An antibody Fv against a molybdopterin synthase sulfur carrier subunit

We start with an antibody Fv, whose heavy and light chains I'll call HC and LC, modelled against the molybdopterin synthase sulfur carrier subunit from Vulcanimicrobiota bacterium. Every structure and effect you'll hear about comes from computation, and none from experiment.

Here is the target: MQVRVLAFARLREMLETSEARVELPQGARIADVWEALERRFPALRGQSSWIRIACNGRLVDPNQSLLDGDEVALLPPVGGG

And here is the starting design: VH: QVQLVQSGAEVKKPGSSVKVSCKASGGTFGNQAVSWVRQAPGQGLEWMGWIITIRGITNYAQKFQGRVIITADESSNTAYMELNSLKSEDTAVYYCAKGDGDDDDDDGDLLGGGFAIWGQGTMVTVSS VL: DIVLTQTPLSLPVSLGDQASISCRSSQSLVNPDGESMLHWYLQKPGQSPKLLIYKASNRYSGVPDRFSGSGSGTDFTLKISRVEAEDLGVYFCSQNVSLDVITFGAGTKLELK

Backbone model:
Amino acid sequence: MQVRVLAFARLREMLETSEARVELPQGARIADVWEALERRFPALRGQSSWIRIACNGRLVDPNQSLLDGDEVALLPPVGGG
Amino acid sequence: QVQLVQSGAEVKKPGSSVKVSCKASGGTFGNQAVSWVRQAPGQGLEWMGWIITIRGITNYAQKFQGRVIITADESSNTAYMELNSLKSEDTAVYYCAKGDGDDDDDDGDLLGGGFAIWGQGTMVTVSS
Amino acid sequence: DIVLTQTPLSLPVSLGDQASISCRSSQSLVNPDGESMLHWYLQKPGQSPKLLIYKASNRYSGVPDRFSGSGSGTDFTLKISRVEAEDLGVYFCSQNVSLDVITFGAGTKLELK
Repeated sequence: MQVRVLAFARLREMLETSEARVELPQGARIADVWEALERRFPALRGQSSWIRIACNGRLVDPNQSLLDGDEVALLPPVGGG
Repeated sequence: QVQLVQSGAEVKKPGSSVKVSCKASGGTFGNQAVSWVRQAPGQGLEWMGWIITIRGITNYAQKFQGRVIITADESSNTAYMELNSLKSEDTAVYYCAKGDGDDDDDDGDLLGGGFAIWGQGTMVTVSS
Repeated sequence: DIVLTQTPLSLPVSLGDQASISCRSSQSLVNPDGESMLHWYLQKPGQSPKLLIYKASNRYSGVPDRFSGSGSGTDFTLKISRVEAEDLGVYFCSQNVSLDVITFGAGTKLELK
């Protein structure tokens, strides 16, 4: 299955892109997306407690199940600047 | 500087719904979230939720989950807050508010360093 | 949820007095960048809140330098060096350390004796 991962704000810089497609096993959860992203983008390692994830426009927890074609948005920590 | 201009006061009956608008004037919402905050008469401030308007990404305070719907219309530069199943306890002034980064400011902050910009408030009265 | 406790709830003053308002958080407000995400607002009667201090100690644009904020982590203070009539109203602290929940203190009413 495939999901679209969107990066917002300073996460675009860490991922060096605003959008990526991620291949996952059937029955994957948000946590599986996060693990795949940490392997692909080492700058994300250690950030999971601060980065929030929305699935199809709603904030979700790591146990949220995914469907093929879902949109997963990474939202950075508050602050910065 | 961007201004947030809200719709006018409303009087509602219990069990009905209200939809309050918040228009960005003199700029756009940008990539920053717009929050809705209410204040019952003589009371403090209560955050209800936010929307990141560019993708319609929302988050609601648990107290309002299931009753609040926050939306945005990019073409009109307007955010909306709808509160359903109104009760007398919902009588309050409803504000929209956002941080200070409203143009192409994409410096890594979706909420900003506090609410720099507030709408003028919308009084919603729920009475039988 | 992160609870913000303001003290005092009412602060009677004379014009020209120094005033001090406390805000305590039930949890650390420090973000990954080391910033304390605690902000101060003034609300005058019939008006929207106005941002005074952001990230504990930074004065927002146009805020007089008689206002200062201090503290980090869980304990924060707003000070007014010389109270003027335009400073009267209700002061709120607020936190947005994460995207999950934004909370406010109950407010401190600064009023004439």

Numbering runs sequentially along each chain, with no antibody scheme. Binder residues carry HC or LC; all others belong to the target.

CDR-H2 lies against the target's F8, G57, L59 and L75. CDR-H3 and CDR-L1 flank its glycine-rich tail, P76 to G81, while CDR-L3 meets W50 and R52. This design is our first running best.

We begin with HC G56A in CDR-H2, where the glycine only grazes G57. When it comes to this mutation, predicted binding stays about where it was. Alanine grazes G57 too, so the methyl group seems to find nothing useful to do. We keep the glycine.

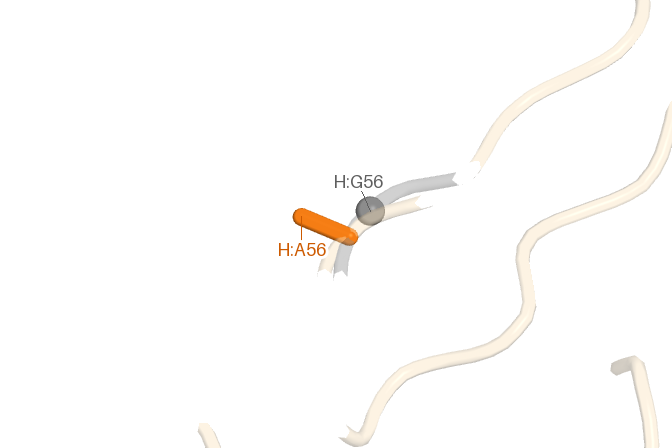
HC G56A, with no target residue near enough to draw; in these close-ups, old side chains are gray, new ones orange and target residues blue. Only one of the repeated predictions is pictured each time, with dashes for its possible hydrogen bonds; the discussion ignores those that don't recur across predictions.

HC G108A changes a CDR-H3 glycine that brushes A9, R10, P76, P77 and G79. This mutant is classed as roughly neutral for predicted affinity. Alanine brushes only A9, which suggests those other glancing contacts are worth little. The running best stands.

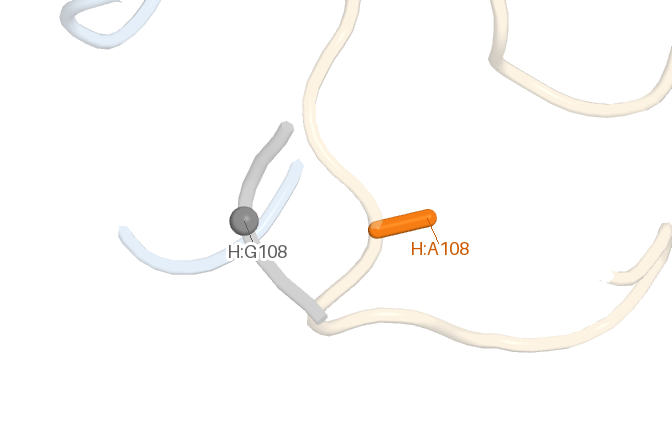
HC G108A, with the old binder laid onto the new pose and no target residue near enough to draw.

LC D33Y replaces a CDR-L1 aspartate that forms a salt bridge with R10. The model's output is improved binding. Tyrosine hydrogen-bonds to R10 and packs against R10, G79 and G80, while HC D107 gains a backbone hydrogen bond to R10. Glycines leave their backbone exposed, and a broad ring lying across it plausibly outweighs the lost charge pair. This becomes the running best.

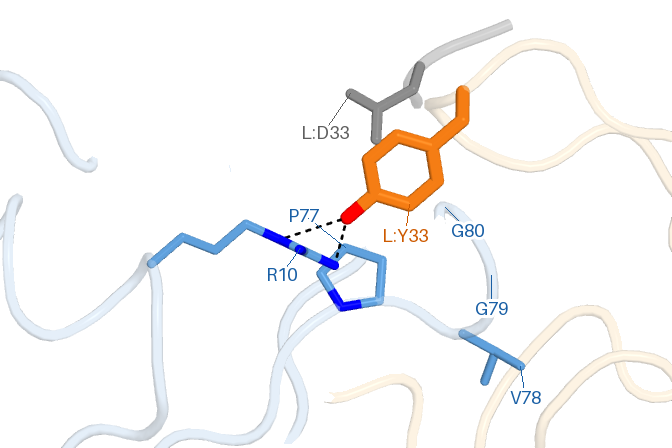
LC D33Y beside target R10 and P77 to G80.

LC Y33S puts a small hydroxyl side chain in place of that ring on R10, G79 and G80. Modeling suggests that the binder loses affinity. Serine just reaches G80, and contacts to R10 and R58 from the heavy chain also go. A hydroxyl without the ring's reach seems insufficient, so tyrosine stays.

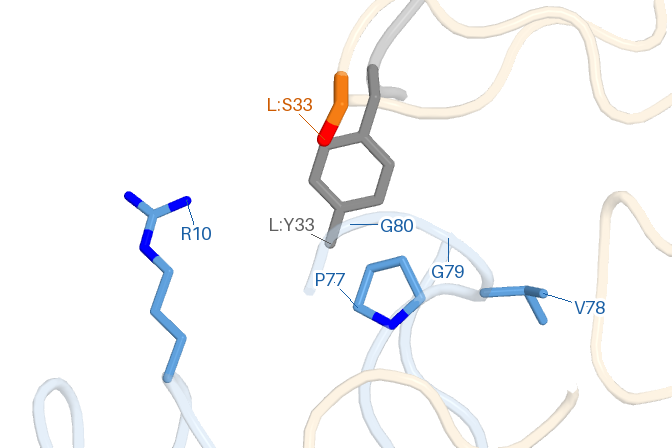
LC Y33S beside target R10 and P77 to G80.

Now a pair, LC Y33L and LC M37W. The tyrosine covers R10, G79 and G80, and the methionine, also in CDR-L1, rests on V78 and G79. With these two, predicted binding gets much worse. Leucine retains only G80, tryptophan finds no new partners, and HC T58 loses hydrogen bonds to the G57 and L59 backbone. Lost coverage and crowding could both contribute, but this mutant can't separate them. We take neither.

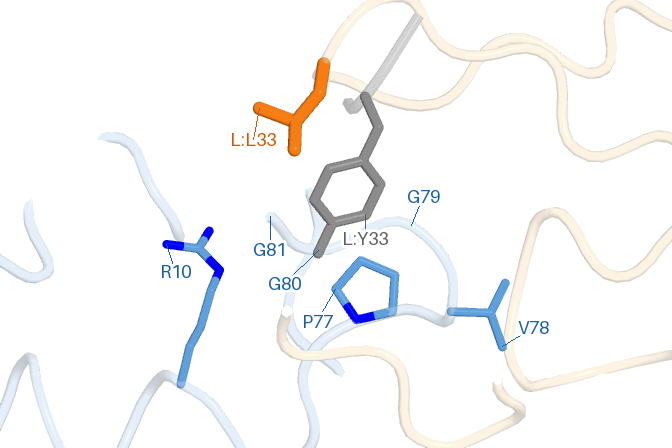
LC Y33L, from the double mutant, beside target R10 and P77 to G81.

HC D106E lengthens a CDR-H3 acid that has no stable contact with the target. The classification is essentially no change in predicted affinity. Glutamate reaches R12 for a salt bridge, while HC D107 trades its hydrogen bond to R10 for packing on A9. These changes may cancel, or an exposed salt bridge may simply add little. We keep aspartate.

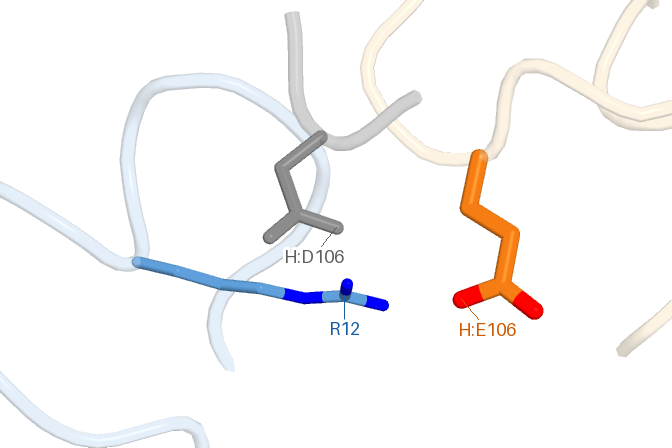
HC D106E and target R12, with the old binder laid onto the new pose.

LC Y33P swaps the tyrosine lying on R10, G79 and G80 for proline. Here the model returns severely impaired binding. Proline scarcely meets G80. It gives up the aromatic surface and restricts the backbone, which may explain the size of the drop. The running best is unchanged.

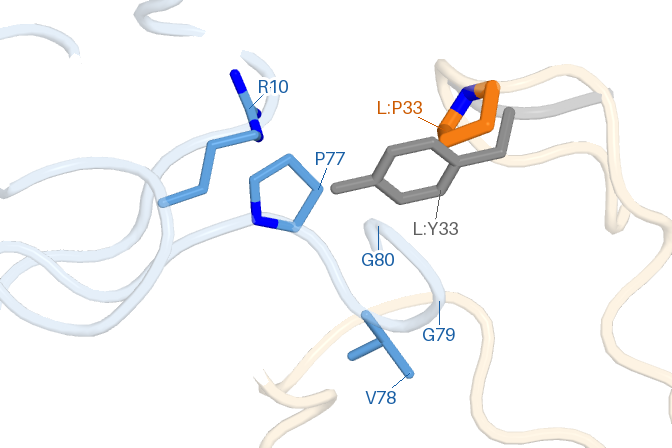
LC Y33P beside target R10 and P77 to G80.

HC L110I alters a CDR-H3 leucine that sits against L75. Modeling suggests the binder retains about the same affinity. Isoleucine touches L75 and P76, while HC T58 loses a hydrogen bond to R58. This hydrophobic patch appears to accept either shape, and leucine remains.

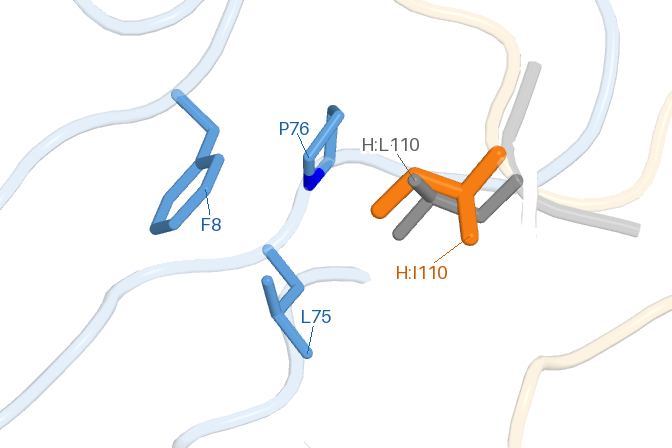
HC L110I near target F8, L75 and P76.

LC N31Q and LC S98Y come together. The CDR-L1 asparagine hydrogen-bonds to the V78 backbone, and the CDR-L3 serine skims R52 and V78. For this pair, predicted binding gets worse. Both new side chains pack on W50, and the tyrosine on R52 too, but the bond to V78 disappears and LC Y33 slips off G79. The added packing may not repay a looser hold on the tail, though we can't blame either mutation alone. Both are dropped.

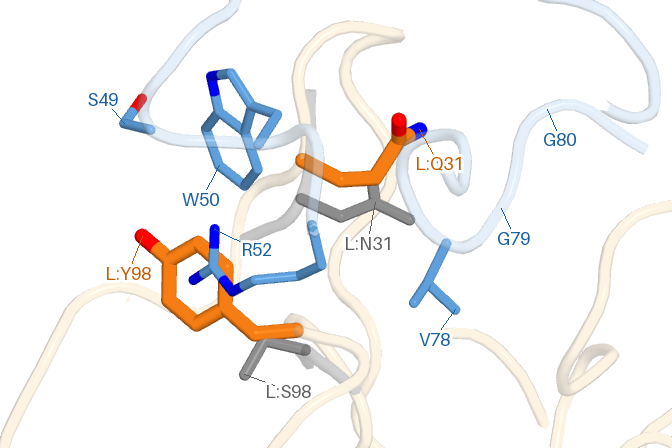
LC N31Q and LC S98Y among target S49, W50, R52 and V78 to G80.

Over on the heavy chain, HC N31K changes a CDR-H1 residue with no lasting target contact. This mutant is classed as affinity-enhancing in the prediction. Lysine makes no lasting contact either. However, HC D107 now packs on F8 and A9 and hydrogen-bonds to the A9 backbone, while heavy-chain bonds to R10 and R58 go. Perhaps the positive charge shifts the acidic CDR-H3, but the contacts offer no direct explanation. We carry it forward as the running best.

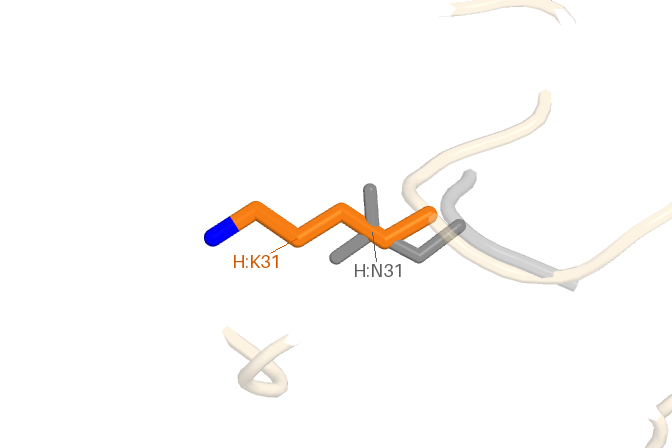
HC N31K, with no target residue near enough to draw.

Next, HC D107P with HC G108Q. The aspartate has those contacts with F8 and A9 plus a salt bridge to R12; the glycine lightly touches A9, R10 and the tail. The model reports impaired binding. Both replacements make only glancing contacts, and HC D109 and HC L110 lose their packing on G81 and F8, respectively. Losing the aspartate's interactions is a plausible cause, although a reshaped loop could reflect either mutation. We keep neither.

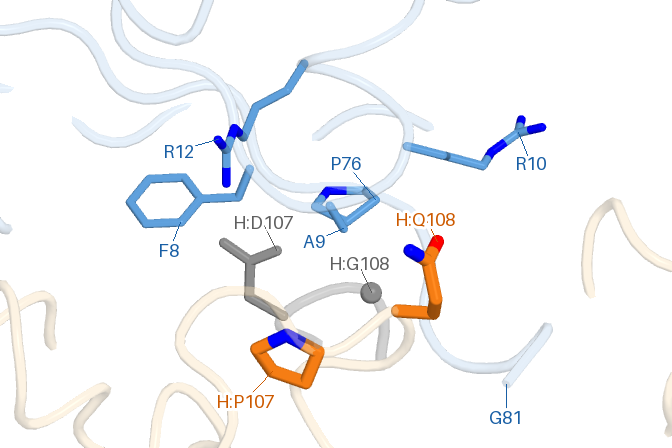
HC D107P and HC G108Q near target F8, A9, R10, R12, P76 and G81.

LC L99R changes a CDR-L3 leucine nestled against R52, L75 and V78. Modeling suggests the binder loses a great deal of affinity. Arginine keeps those neighbors and even hydrogen-bonds to the P76 backbone, but HC D107 loses its packing on F8 and its bond to A9. The likely trouble is a positive charge in a largely hydrophobic site, right beside R52. Leucine stays.

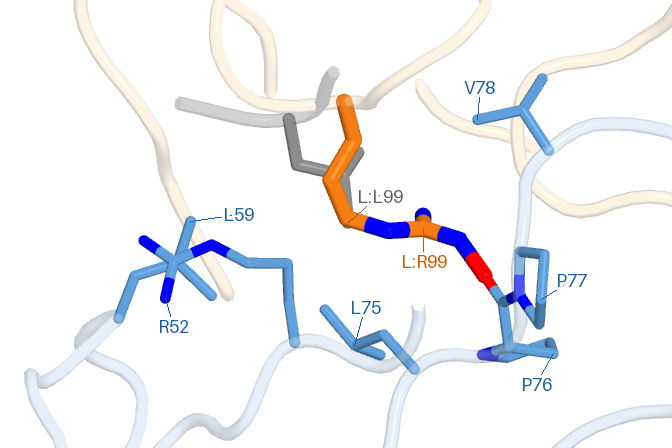
LC L99R among target R52, L59 and L75 to V78.

Back in CDR-H2, we have HC I54T with HC T58W. The isoleucine has no persistent contact, and the threonine pairs its backbone with those of G57 and L59. When it comes to these mutations, predicted binding gets better. Tryptophan preserves that pairing and packs on G57 and R58, although HC W50 and HC Y60 lose packing on L59 and R58, respectively. HC T54 stays clear of the target. The indole's broad surface is an appealing explanation, but neither mutation is tested alone. Both enter the running best.

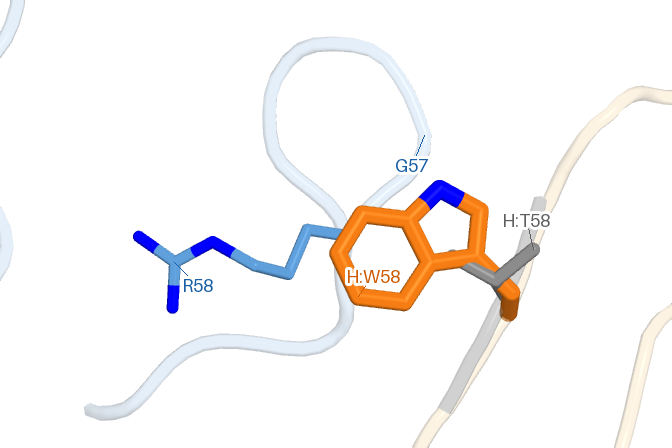
HC T58W, from the double mutant, beside target G57 and R58.

LC Y33H changes the tyrosine, which in this running best rests on G79 and G80 without the bond to R10. The predicted classification is affinity-reducing. Histidine packs only on G80, and LC M37 loses V78. A smaller, more polar ring apparently covers the tail less well, so we retain tyrosine.

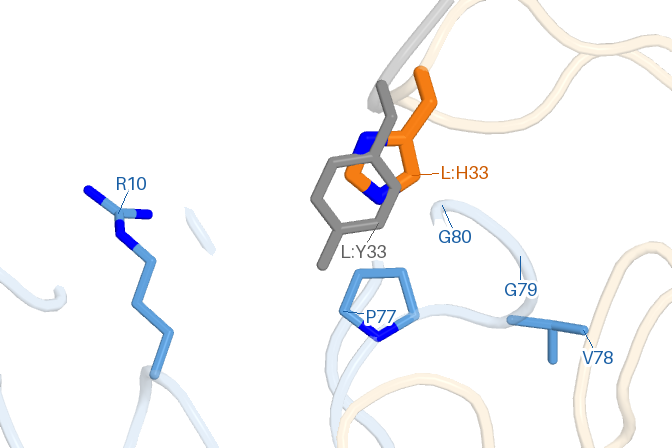
LC Y33H beside target R10 and P77 to G80.

LC D100W replaces a CDR-L3 aspartate that packs against R52 and forms a salt bridge with it. The model's answer is weaker binding. Tryptophan spreads over R52, L59, V60 and D61, but the salt bridge is gone. At this spot, pairing with the arginine seems worth more than extra surface. Aspartate stays.

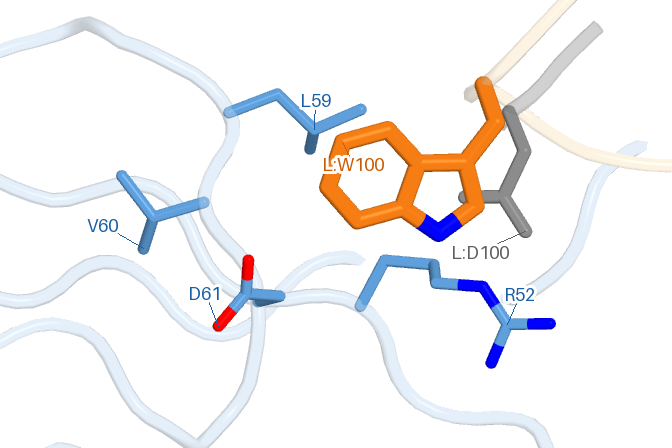
LC D100W near target R52, L59, V60 and D61.

LC Y33D puts the original aspartate in place of the ring on G79 and G80. Modeling suggests affinity falls. The salt bridge with R10 returns and G80 is still contacted, but packing on G79 is lost, and HC D109 leaves G81. Coverage of the tail again seems to matter more than the charge pair, and the running best holds.

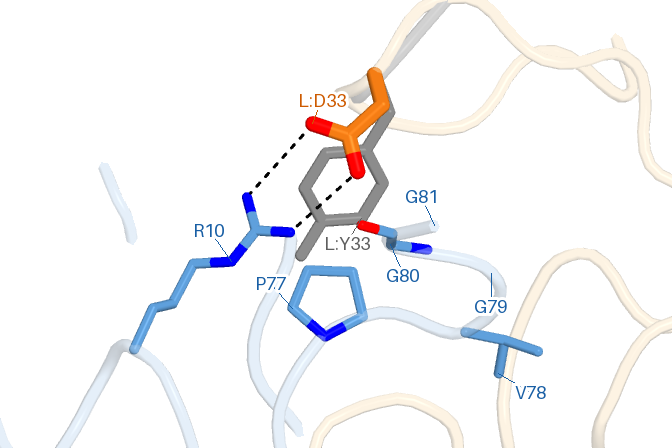
LC Y33D beside target R10 and P77 to G81.

Now LC Y33L by itself, replacing that same tyrosine on G79 and G80. Predicted binding gets worse. Leucine only brushes the glycines, so hydrophobicity without a broad, flat face seems inadequate. The larger drop with LC M37W hints that the tryptophan added harm, although the backgrounds differ. We keep tyrosine.

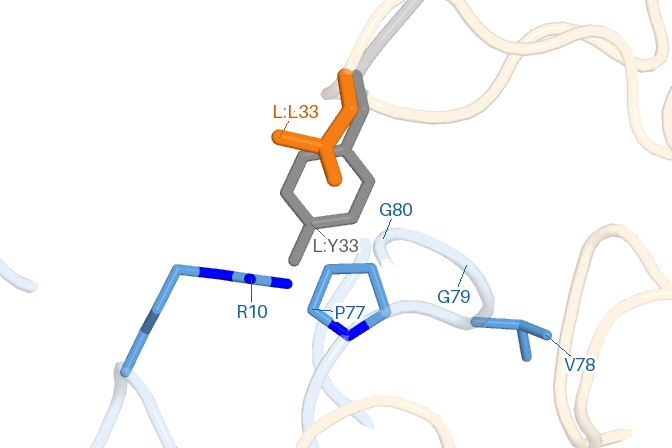
LC Y33L beside target R10 and P77 to G80.

HC G108S changes the glycine skimming A9, P76, P77 and G79. This mutant comes out about neutral for predicted affinity. Serine skims the same residues and, like alanine, seems to fit without contributing. Glycine remains.

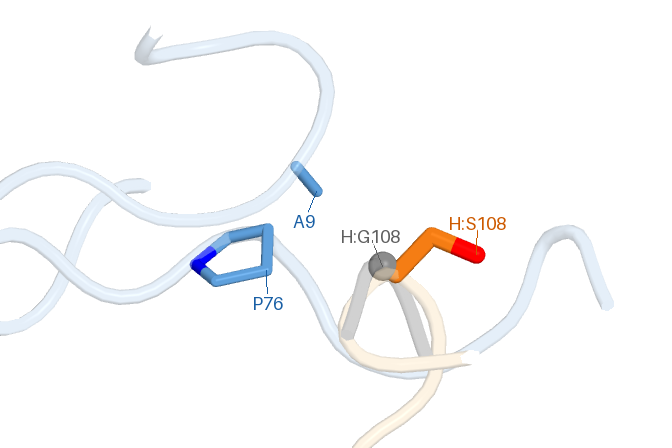
HC G108S near target A9 and P76.

The overall best therefore carries LC D33Y, HC N31K, HC I54T and HC T58W. It is predicted to bind far better than the start, with a confidently modelled interface.

Here is its sequence: VH: QVQLVQSGAEVKKPGSSVKVSCKASGGTFGKQAVSWVRQAPGQGLEWMGWIITTRGIWNYAQKFQGRVIITADESSNTAYMELNSLKSEDTAVYYCAKGDGDDDDDDGDLLGGGFAIWGQGTMVTVSS VL: DIVLTQTPLSLPVSLGDQASISCRSSQSLVNPYGESMLHWYLQKPGQSPKLLIYKASNRYSGVPDRFSGSGSGTDFTLKISRVEAEDLGVYFCSQNVSLDVITFGAGTKLELK

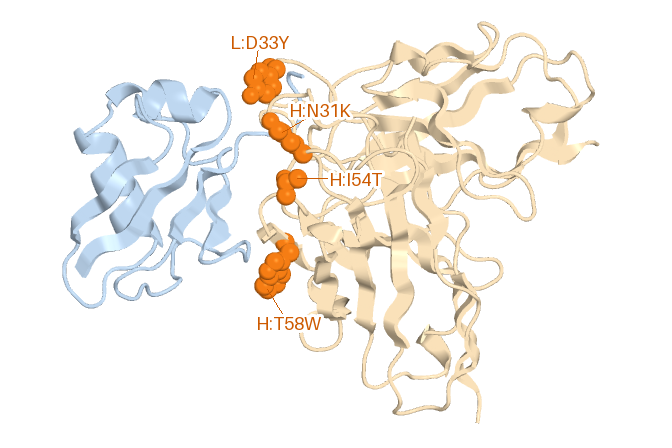
The final complex, with the target pale blue, the binder pale orange and side chains that differ from the start as orange spheres.

So what does this target want? Along its tail, the predictions favor tyrosine at LC 33 over the glycines, supported by LC N31, LC E35 and HC D109 hydrogen-bonding to the backbone. Around F8, L75 and V78, they favor hydrophobic side chains at LC 99 and HC 110, with HC I57 and HC L111 alongside. They favor aspartates at LC 100, facing R52, and probably HC 107, facing R12. In CDR-H2, they favor backbone pairing with G57 and L59, with tryptophan at HC 58 accompanied by threonine at HC 54. Lysine at HC 31 is favored too, apparently indirectly.

The predictions argue against smaller or nonaromatic residues at LC 33, arginine at LC 99, and trading the hydrogen bond to V78 or the salt bridge to R52 for bulk. Modest changes at HC 56, 106, 108 and 110 are expected to make little difference.